# Nanobody swaps at the surface of PrtN

The nanobody covers a largely helical surface of the pyocin activator protein PrtN from Alteromonadales. Its CDR1 lies against helices in the N-terminal part of the target, where nonpolar side chains sit beside a glutamate. CDR2, CDR3 and part of the framework follow the C-terminal stretch, which mixes basic, acidic and aliphatic residues. All structures and effects on binding described here are computed, and none has been measured.

Target sequence: MEKSQLDELTNDIERELYSYIGPLLFGKHLYAALGFSSHDAFRQALSRKTIPVEIFTLPNRRGRFALSREVARWLASERLKPKRIKEEIQT

Starting nanobody: EVQLVESGGGLVQPGRSLTLSCAASGFLAYLDAMGWYRQAPGKQRELVAAIDYVETYYADSVKGRFTISRDNAKNSIYLQMNSLRPEDTALYYCAARRLFSKGLNYWGQGTQVTVSS

Computed backbone of the complex, before any changes:
Amino acid sequence: MEKSQLDELTNDIERELYSYIGPLLFGKHLYAALGFSSHDAFRQALSRKTIPVEIFTLPNRRGRFALSREVARWLASERLKPKRIKEEIQT
Amino acid sequence: EVQLVESGGGLVQPGRSLTLSCAASGFLAYLDAMGWYRQAPGKQRELVAAIDYVETYYADSVKGRFTISRDNAKNSIYLQMNSLRPEDTALYYCAARRLFSKGLNYWGQGTQVTVSS
Repeated sequence: MEKSQLDELTNDIERELYSYIGPLLFGKHLYAALGFSSHDAFRQALSRKTIPVEIFTLPNRRGRFALSREVARWLASERLKPKRIKEEIQT
Repeated sequence: EVQLVESGGGLVQPGRSLTLSCAASGFLAYLDAMGWYRQAPGKQRELVAAIDYVETYYADSVKGRFTISRDNAKNSIYLQMNSLRPEDTALYYCAARRLFSKGLNYWGQGTQVTVSS
């Protein structure tokens, strides 16, 4: 089976997330990975159901969680979208 | 925390070549684009070249002479500078962008390139 560029990048990102954080993202690493500048921005997006990966809670644990693989897959897809790199870098 | 370290600057004669390197370290999962800026004395800092996972960009003043590349295994980018001119003399900065941010979020300290006879 031919390996896609998306799958390879997802695996690479997931390995980094595992080695730095673990199998679950939470706290500042979660909302930063999703592109939110603050916890408040993340909470607003959560209440509006606009977050692109599943967000869940765990019993007897505070806060919100996402699977590192699901976030890695989304990050990989966003990195592979065509962009106007000059416009993204220059403000 | 992301750190960017540049190397490869120096004094060269016009028409010669240099290769700049920038190594990134730390938590890199959020990075997207990386690139090179330069600032000559008395001038504003300008974007020279940038690279992400899809495309590259070059300033008009360096097209055809400079090439940016990326080595993902080493978390590094490079700037091959050919046919150097005195007006390329500047402090060259490596910079990196977090995915979804506007502009660049992380900067190196810079490496000096001087093109003079």

Numbering runs sequentially along each chain and follows no antibody scheme. Each design is built from and compared with the reference, the best design so far, which is initially the starting nanobody.

## CDR3 near target W74 and the neighboring loops

The swap F100->R in CDR3 leaves predicted affinity about the same. The phenylalanine rests against target L34, G35, W74 and E78. Arginine keeps the W74 contact and hydrogen-bonds to the L34 backbone, while binder L99 picks up target E78. The new interactions may offset the lost ring packing. The reference keeps F100.

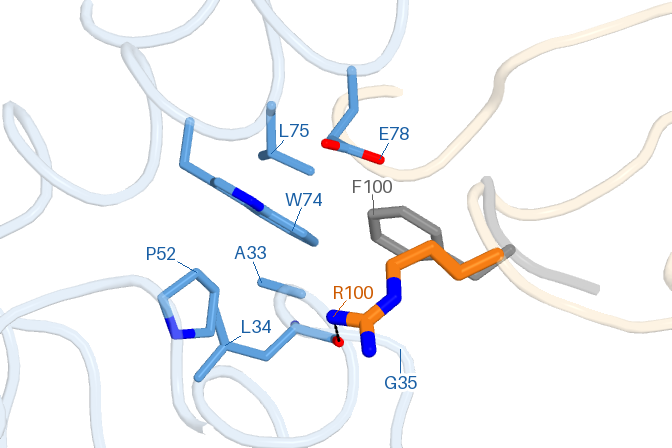
F100->R near target L34, G35, W74 and E78, with the old side chain in gray, the new one in orange and target residues in blue. Only one of the repeated predictions is pictured each time, with dashes for its possible hydrogen bonds; some don't hold up in repeat predictions, and the text doesn't count them.

With I51->L in CDR2, the design ranks level with the reference. Both isomers only graze target I85, so this side chain probably contributes little directly. Nearby, the salt bridge from binder D52 to target K83 disappears and binder E55 gains a hydrogen bond to the K83 backbone. The swap is not kept.

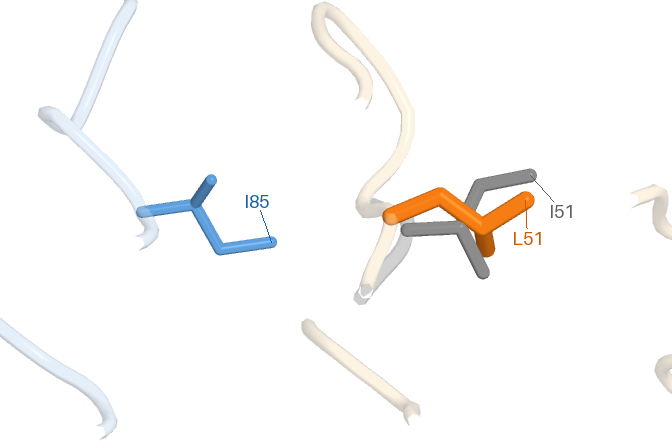
I51->L beside target I85.

Together, F27->Y in CDR1 and V54->E in CDR2 are predicted to impair binding. In the reference, binder F27 lies among target E16, L17, Y20, I21 and H29, and binder V54 touches target L80. Both swaps add polarity at packing contacts, but the variant cannot be placed reliably on the target, and the loss cannot be assigned to either one.

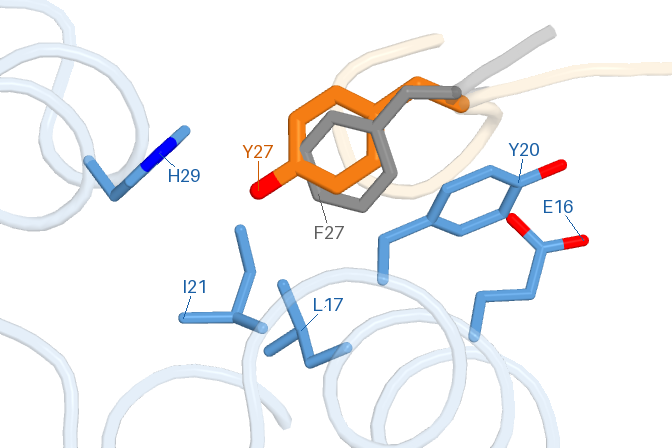
F27->Y with target E16, L17, Y20, I21 and H29.

Pairing L31->V in CDR1 with F100->E in CDR3 is computed to be roughly neutral. Binder position 31 hydrogen-bonds to target R79 through its backbone, which valine does too. Glutamate at 100 retains only the contact with target G35, while binder L99 now reaches target W74 and may partly stand in for the ring. Neither swap is carried forward.

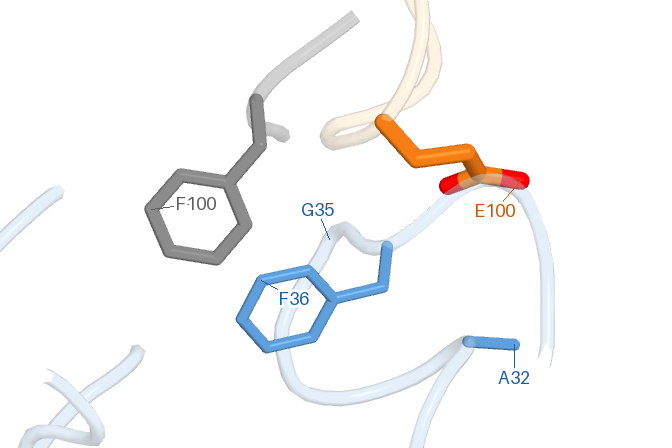
F100->E near target A32, G35 and F36, with the old binder laid onto the new pose.

## CDR1 and CDR2 around target R79 and K83

Predicted affinity falls sharply with D52->Q in CDR2. The aspartate forms a salt bridge with target K83 and lies against target I85, whereas the glutamine variant has no dependable modelled arrangement. Earlier designs lose that bridge without ranking worse, so the longer side chain may matter as well as the missing charge.

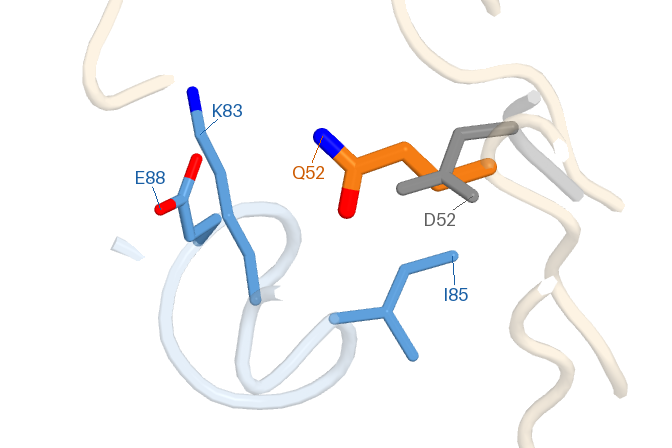
D52->Q with target K83, I85 and E88.

A29->Q in CDR1 ranks worse. The alanine sits against target E16 and L17, and its backbone hydrogen-bonds to target E16 and R79. Such a close approach may leave little room for glutamine, although the new complex is too uncertain to show a clash.

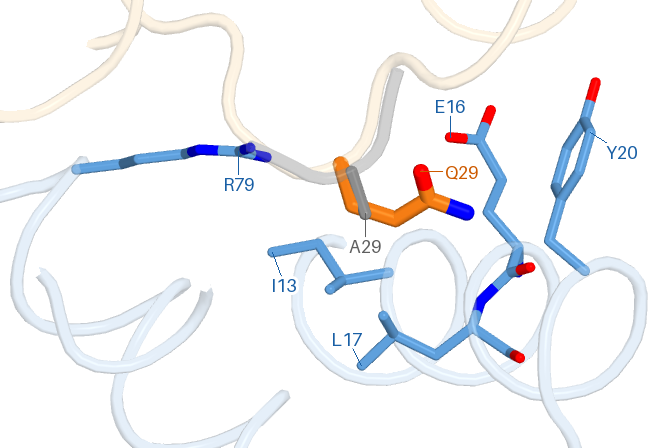
A29->Q among target I13, E16, L17, Y20 and R79.

Y53->W in CDR2 makes no appreciable difference to predicted binding. Tyrosine contacts target L9 and R79 and hydrogen-bonds to the arginine. Tryptophan preserves the packing without the hydrogen bond, which suggests that this bond is worth little or that the larger ring makes up for it. The reference is unchanged.

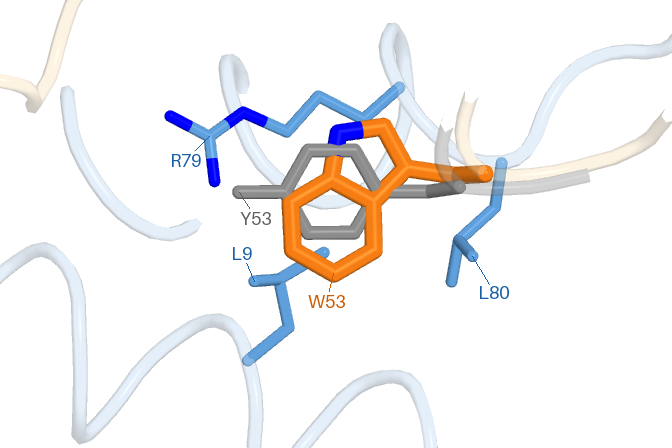
Y53->W beside target L9, R79 and L80.

At the same position, Y53->E is predicted to improve binding. Glutamate still touches target L9 and R79, and it replaces the tyrosine's hydrogen bond with a salt bridge to R79. Alongside the tryptophan result, this suggests that a complementary charge is more useful here than aromatic surface. The design with E53 becomes the reference.

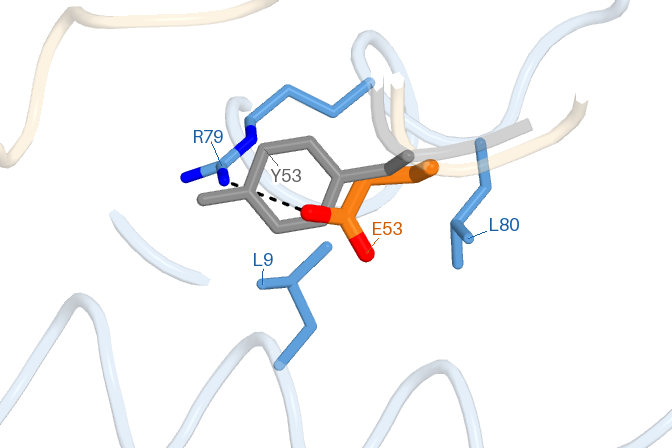
Y53->E beside target L9, R79 and L80.

## The patches at target Y20 and E88

F27->Y, made alone on the E53 reference, is computed to be strongly unfavorable. The phenylalanine nestles against target E16, L17, Y20 and I21, and the variant yields no trustworthy binding geometry. A hydroxyl in a largely nonpolar patch generally needs a hydrogen-bond partner, and it may fail to find one in this background.

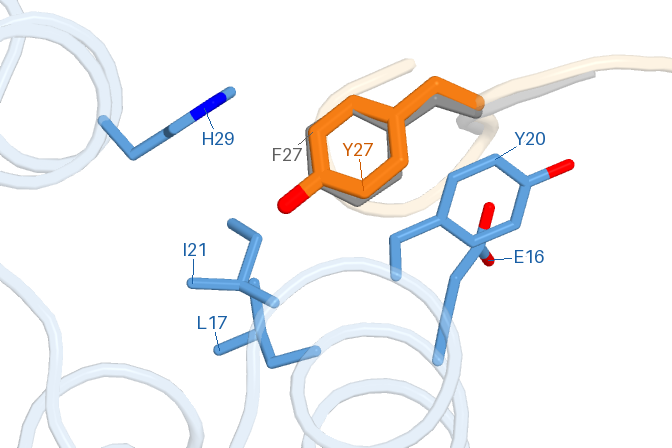
F27->Y near target E16, L17, Y20, I21 and H29, with the variant laid onto the earlier design's pose.

Predicted affinity rises when R97->K and R98->S are combined in CDR3. Lysine at 97 keeps the salt bridge and packing with target E88, but lacks the arginine's hydrogen bond to the E88 backbone and its contact with target I89. Binder R98 only brushes target A32, and serine makes no lasting contact.

Elsewhere, framework N75 gains a hydrogen bond to target E16, while the backbones of binder G26 and L28 lose theirs to target Y20 and E16. These mixed changes do not clearly explain the gain, and neither swap is tested alone. K97 and S98 join E53 in the reference.

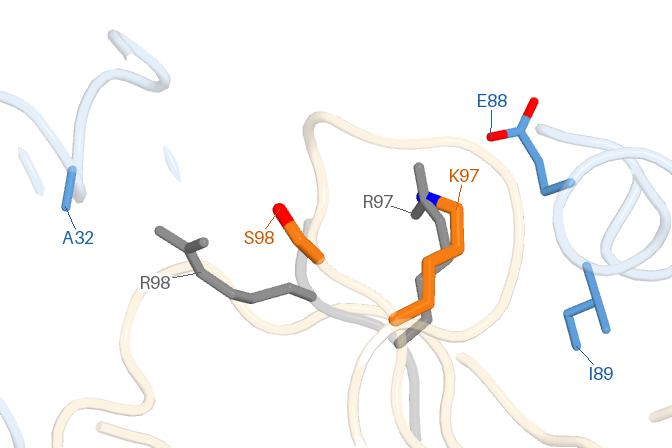
R97->K and R98->S with target A32, E88 and I89.

## The stretch from target E78 to I85

The design with D32->L in CDR1 ranks far worse. The aspartate pairs with target K83 in a salt bridge that leucine cannot form. No reliable complex emerges for the variant, but a plausible cost is the placement of a purely nonpolar group among charged target residues.

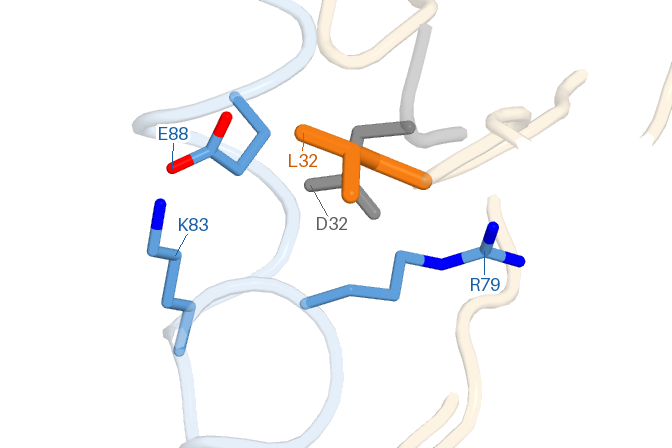
D32->L among target R79, K83 and E88.

Next door, L31->Y is predicted to impair binding severely. The leucine has only a glancing contact with target R79, and the position of the variant on the target is unresolved, so the contacts do not explain the loss. Since valine is tolerated in an earlier pair of swaps, a bulky ring might disturb the shape of CDR1 itself.

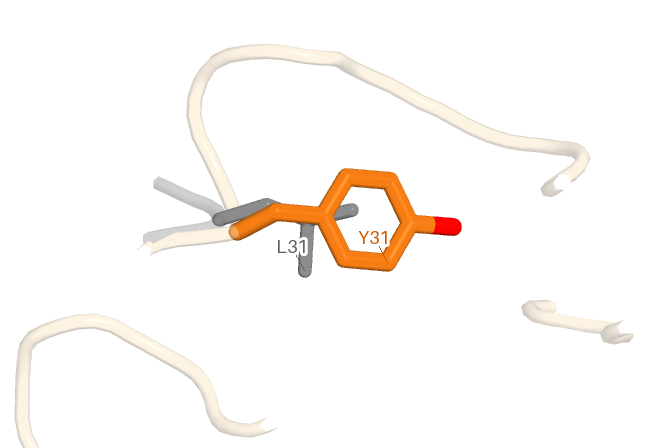
L31->Y, with no target residue close enough to be drawn.

Predicted affinity decreases steeply with L99->E in CDR3. The leucine lies across target E78 and R79, and the variant has no well-defined placement. Glutamate could in principle pair with R79, but it also gives up nonpolar surface and brings a negative charge toward E78, which may outweigh any attraction.

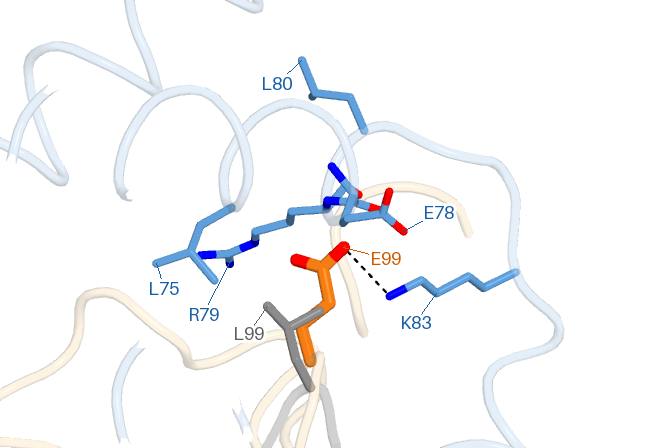
L99->E with target L75, E78, R79, L80 and K83.

D32->N is computed to be unfavorable. Asparagine is close to aspartate in size but has no charge, and the salt bridge to target K83 gives way to faint contacts with target R79 and K83. Binder N75 also loses its hydrogen bond to target E16. The similarity in shape points to charge as the useful property of binder D32.

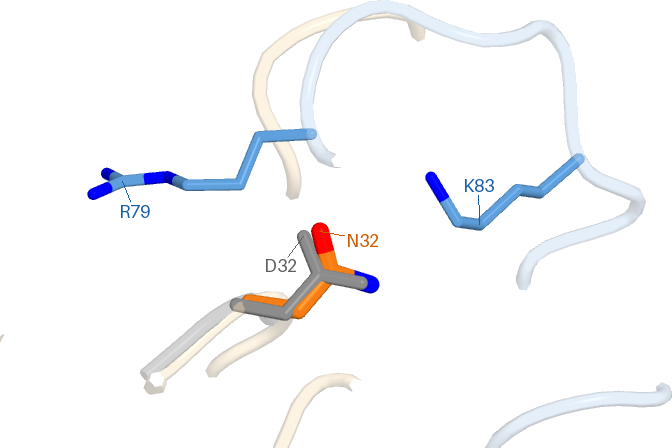
D32->N beside target R79 and K83.

Combining Y30->F and D32->K in CDR1 ranks worse. Binder Y30 touches target A32, and phenylalanine extends this packing to target A33 and L75. Lysine at 32 loses the bridge to target K83, instead hydrogen-bonding to the backbone of target R79 and K81 and resting against R79 and E88. The lost charge pair fits the other results at binder position 32, though the share of each swap is unknown. The reference retains Y30 and D32.

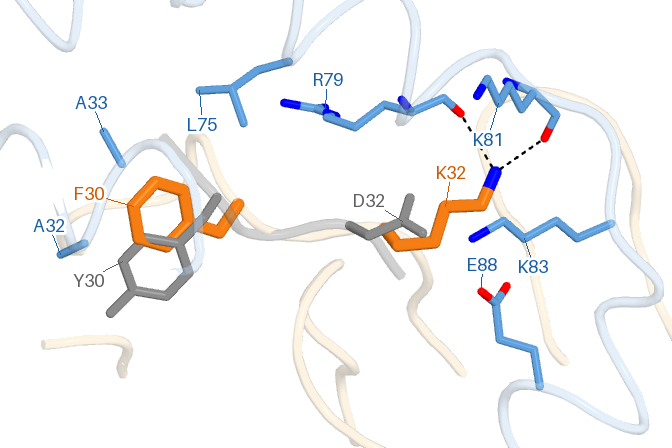
Y30->F and D32->K with target A32, A33, L75, R79, K81, K83 and E88.

With D52->I in CDR2, predicted affinity decreases. In this reference the aspartate touches target I85 and has no salt bridge. Isoleucine keeps that contact and adds target K83, but binder A33 loses target I85, and binder D32 comes close to the like-charged target E88. As glutamine also fares poorly, a short acidic side chain may help the neighboring residues sit well.

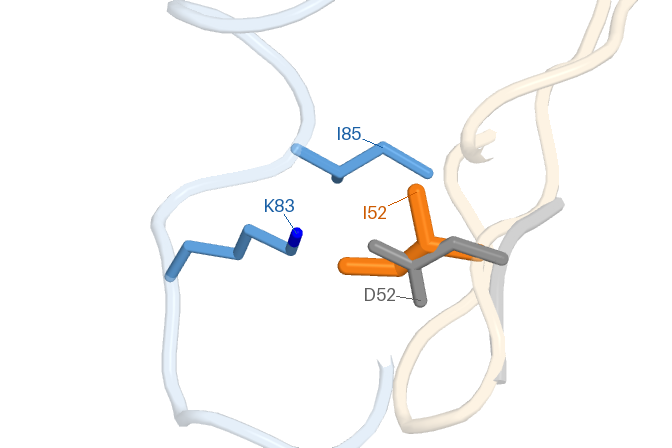
D52->I beside target K83 and I85.

## Target H29 and the C-terminal helix

F27->Y in CDR1 together with L104->V in CDR3 is predicted to improve binding. Tyrosine keeps the ring's contacts with target L17, Y20 and H29, gives up target I21 and A33, and hydrogen-bonds to the H29 backbone. The shorter valine at 104 largely withdraws from target I89, while binder A50 gains contact with I89 and framework Y37 hydrogen-bonds to its backbone. Binder V54 also reaches target P82.

The same tyrosine ranks far worse as a lone swap in the earlier background. Here it has a hydrogen-bond partner, perhaps because V104, the K97 and S98 pair, or both let the nanobody settle differently. Neither new swap can be credited alone, and Y27 and V104 enter the reference together.

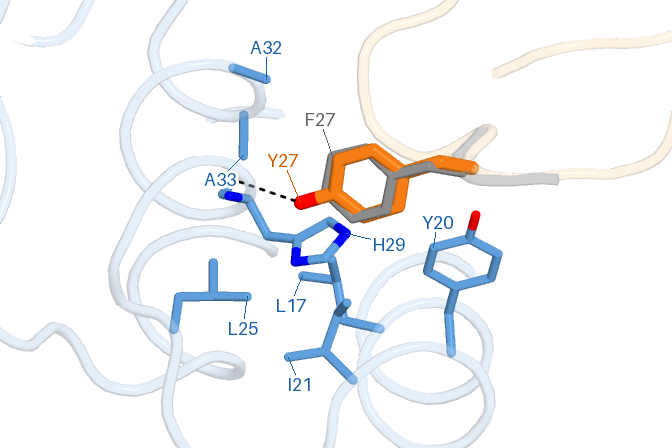
F27->Y among target L17, Y20, I21, H29 and A33.

Y57->Q in CDR2 is computed to be highly unfavorable. The tyrosine leans against target K86, and the variant cannot be positioned with confidence. An aromatic ring offers a broad face to the long side chain of a lysine, which a flexible amide probably cannot replace.

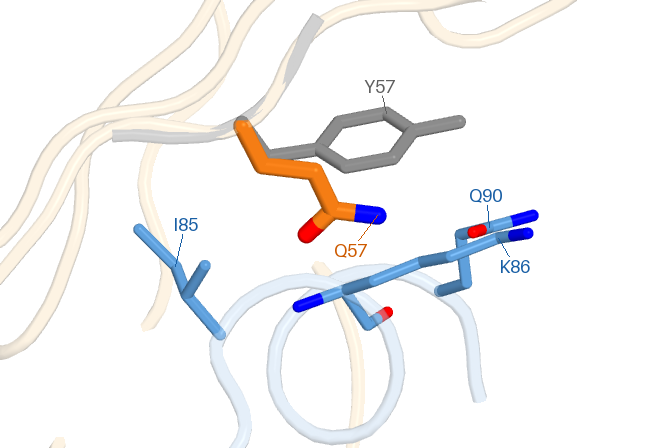
Y57->Q near target I85, K86 and Q90, with the variant laid onto the earlier design's pose.

For I51->Y with Y57->K, both in CDR2, predicted affinity falls by a wide margin. In the reference, binder I51 scarcely reaches target I85, while binder Y57 covers target K86. The new contacts are uncertain. Losing the ring at 57 fits the glutamine result, and lysine may also repel K86, but the extra bulk at 51 could contribute. Neither swap is kept.

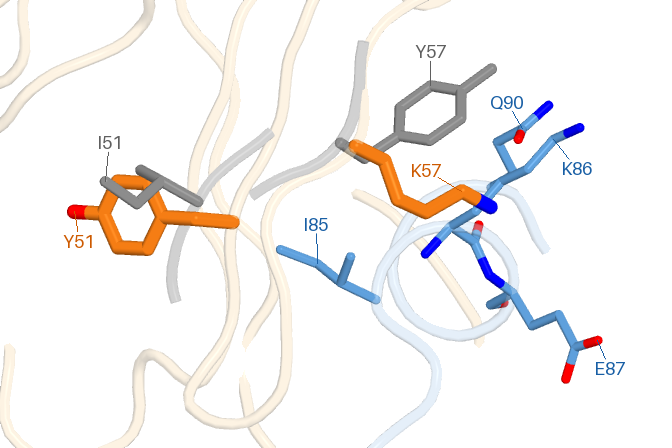
I51->Y and Y57->K near target I85, K86, E87 and Q90, with the variant laid onto the earlier design's pose.

## The whole interface

The best design overall carries F27->Y, Y53->E, R97->K, R98->S and L104->V. It ranks far better than the start, and its interface is predicted with confidence.

Final nanobody: EVQLVESGGGLVQPGRSLTLSCAASGYLAYLDAMGWYRQAPGKQRELVAAIDEVETYYADSVKGRFTISRDNAKNSIYLQMNSLRPEDTALYYCAAKSLFSKGVNYWGQGTQVTVSS

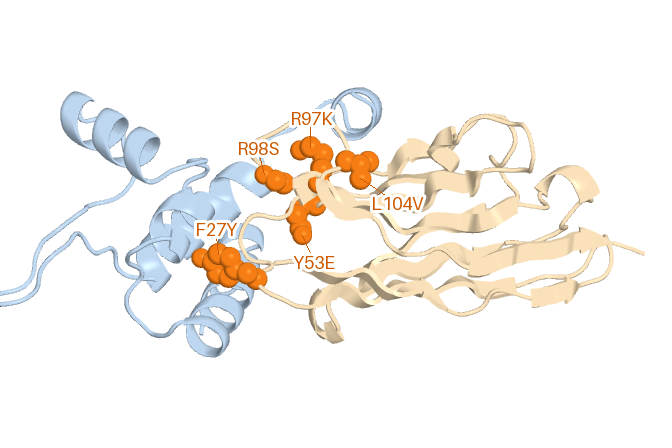
The whole final complex, with the target in pale blue, the binder in pale orange and the side chains that differ from the start as orange spheres.

The predictions favor a binder that complements the charges of the target's C-terminal stretch: aspartate at binder position 32 for target K83, glutamate at 53 for target R79, and a basic residue at 97 for target E88. The best design has lysine there, tested only together with serine at 98. Aspartate is also preferred at binder position 52, beside target I85, even when it forms no salt bridge.

Between these charges, the predictions favor packing from binder Y57 on target K86, binder L99 on target E78 and R79, and a small binder A29 on target L17. An aromatic ring at binder position 27 covers target L17, Y20 and H29, with tyrosine favored only in the company of K97, S98 and V104. Binder position 100 is more permissive, tolerating arginine and, alongside V31, glutamate.

The changes to avoid in the binder, by these predictions, are removing the acids at 32 or 52, adding bulk at 29 or 31, putting an acid at 99 and giving up the ring at 57.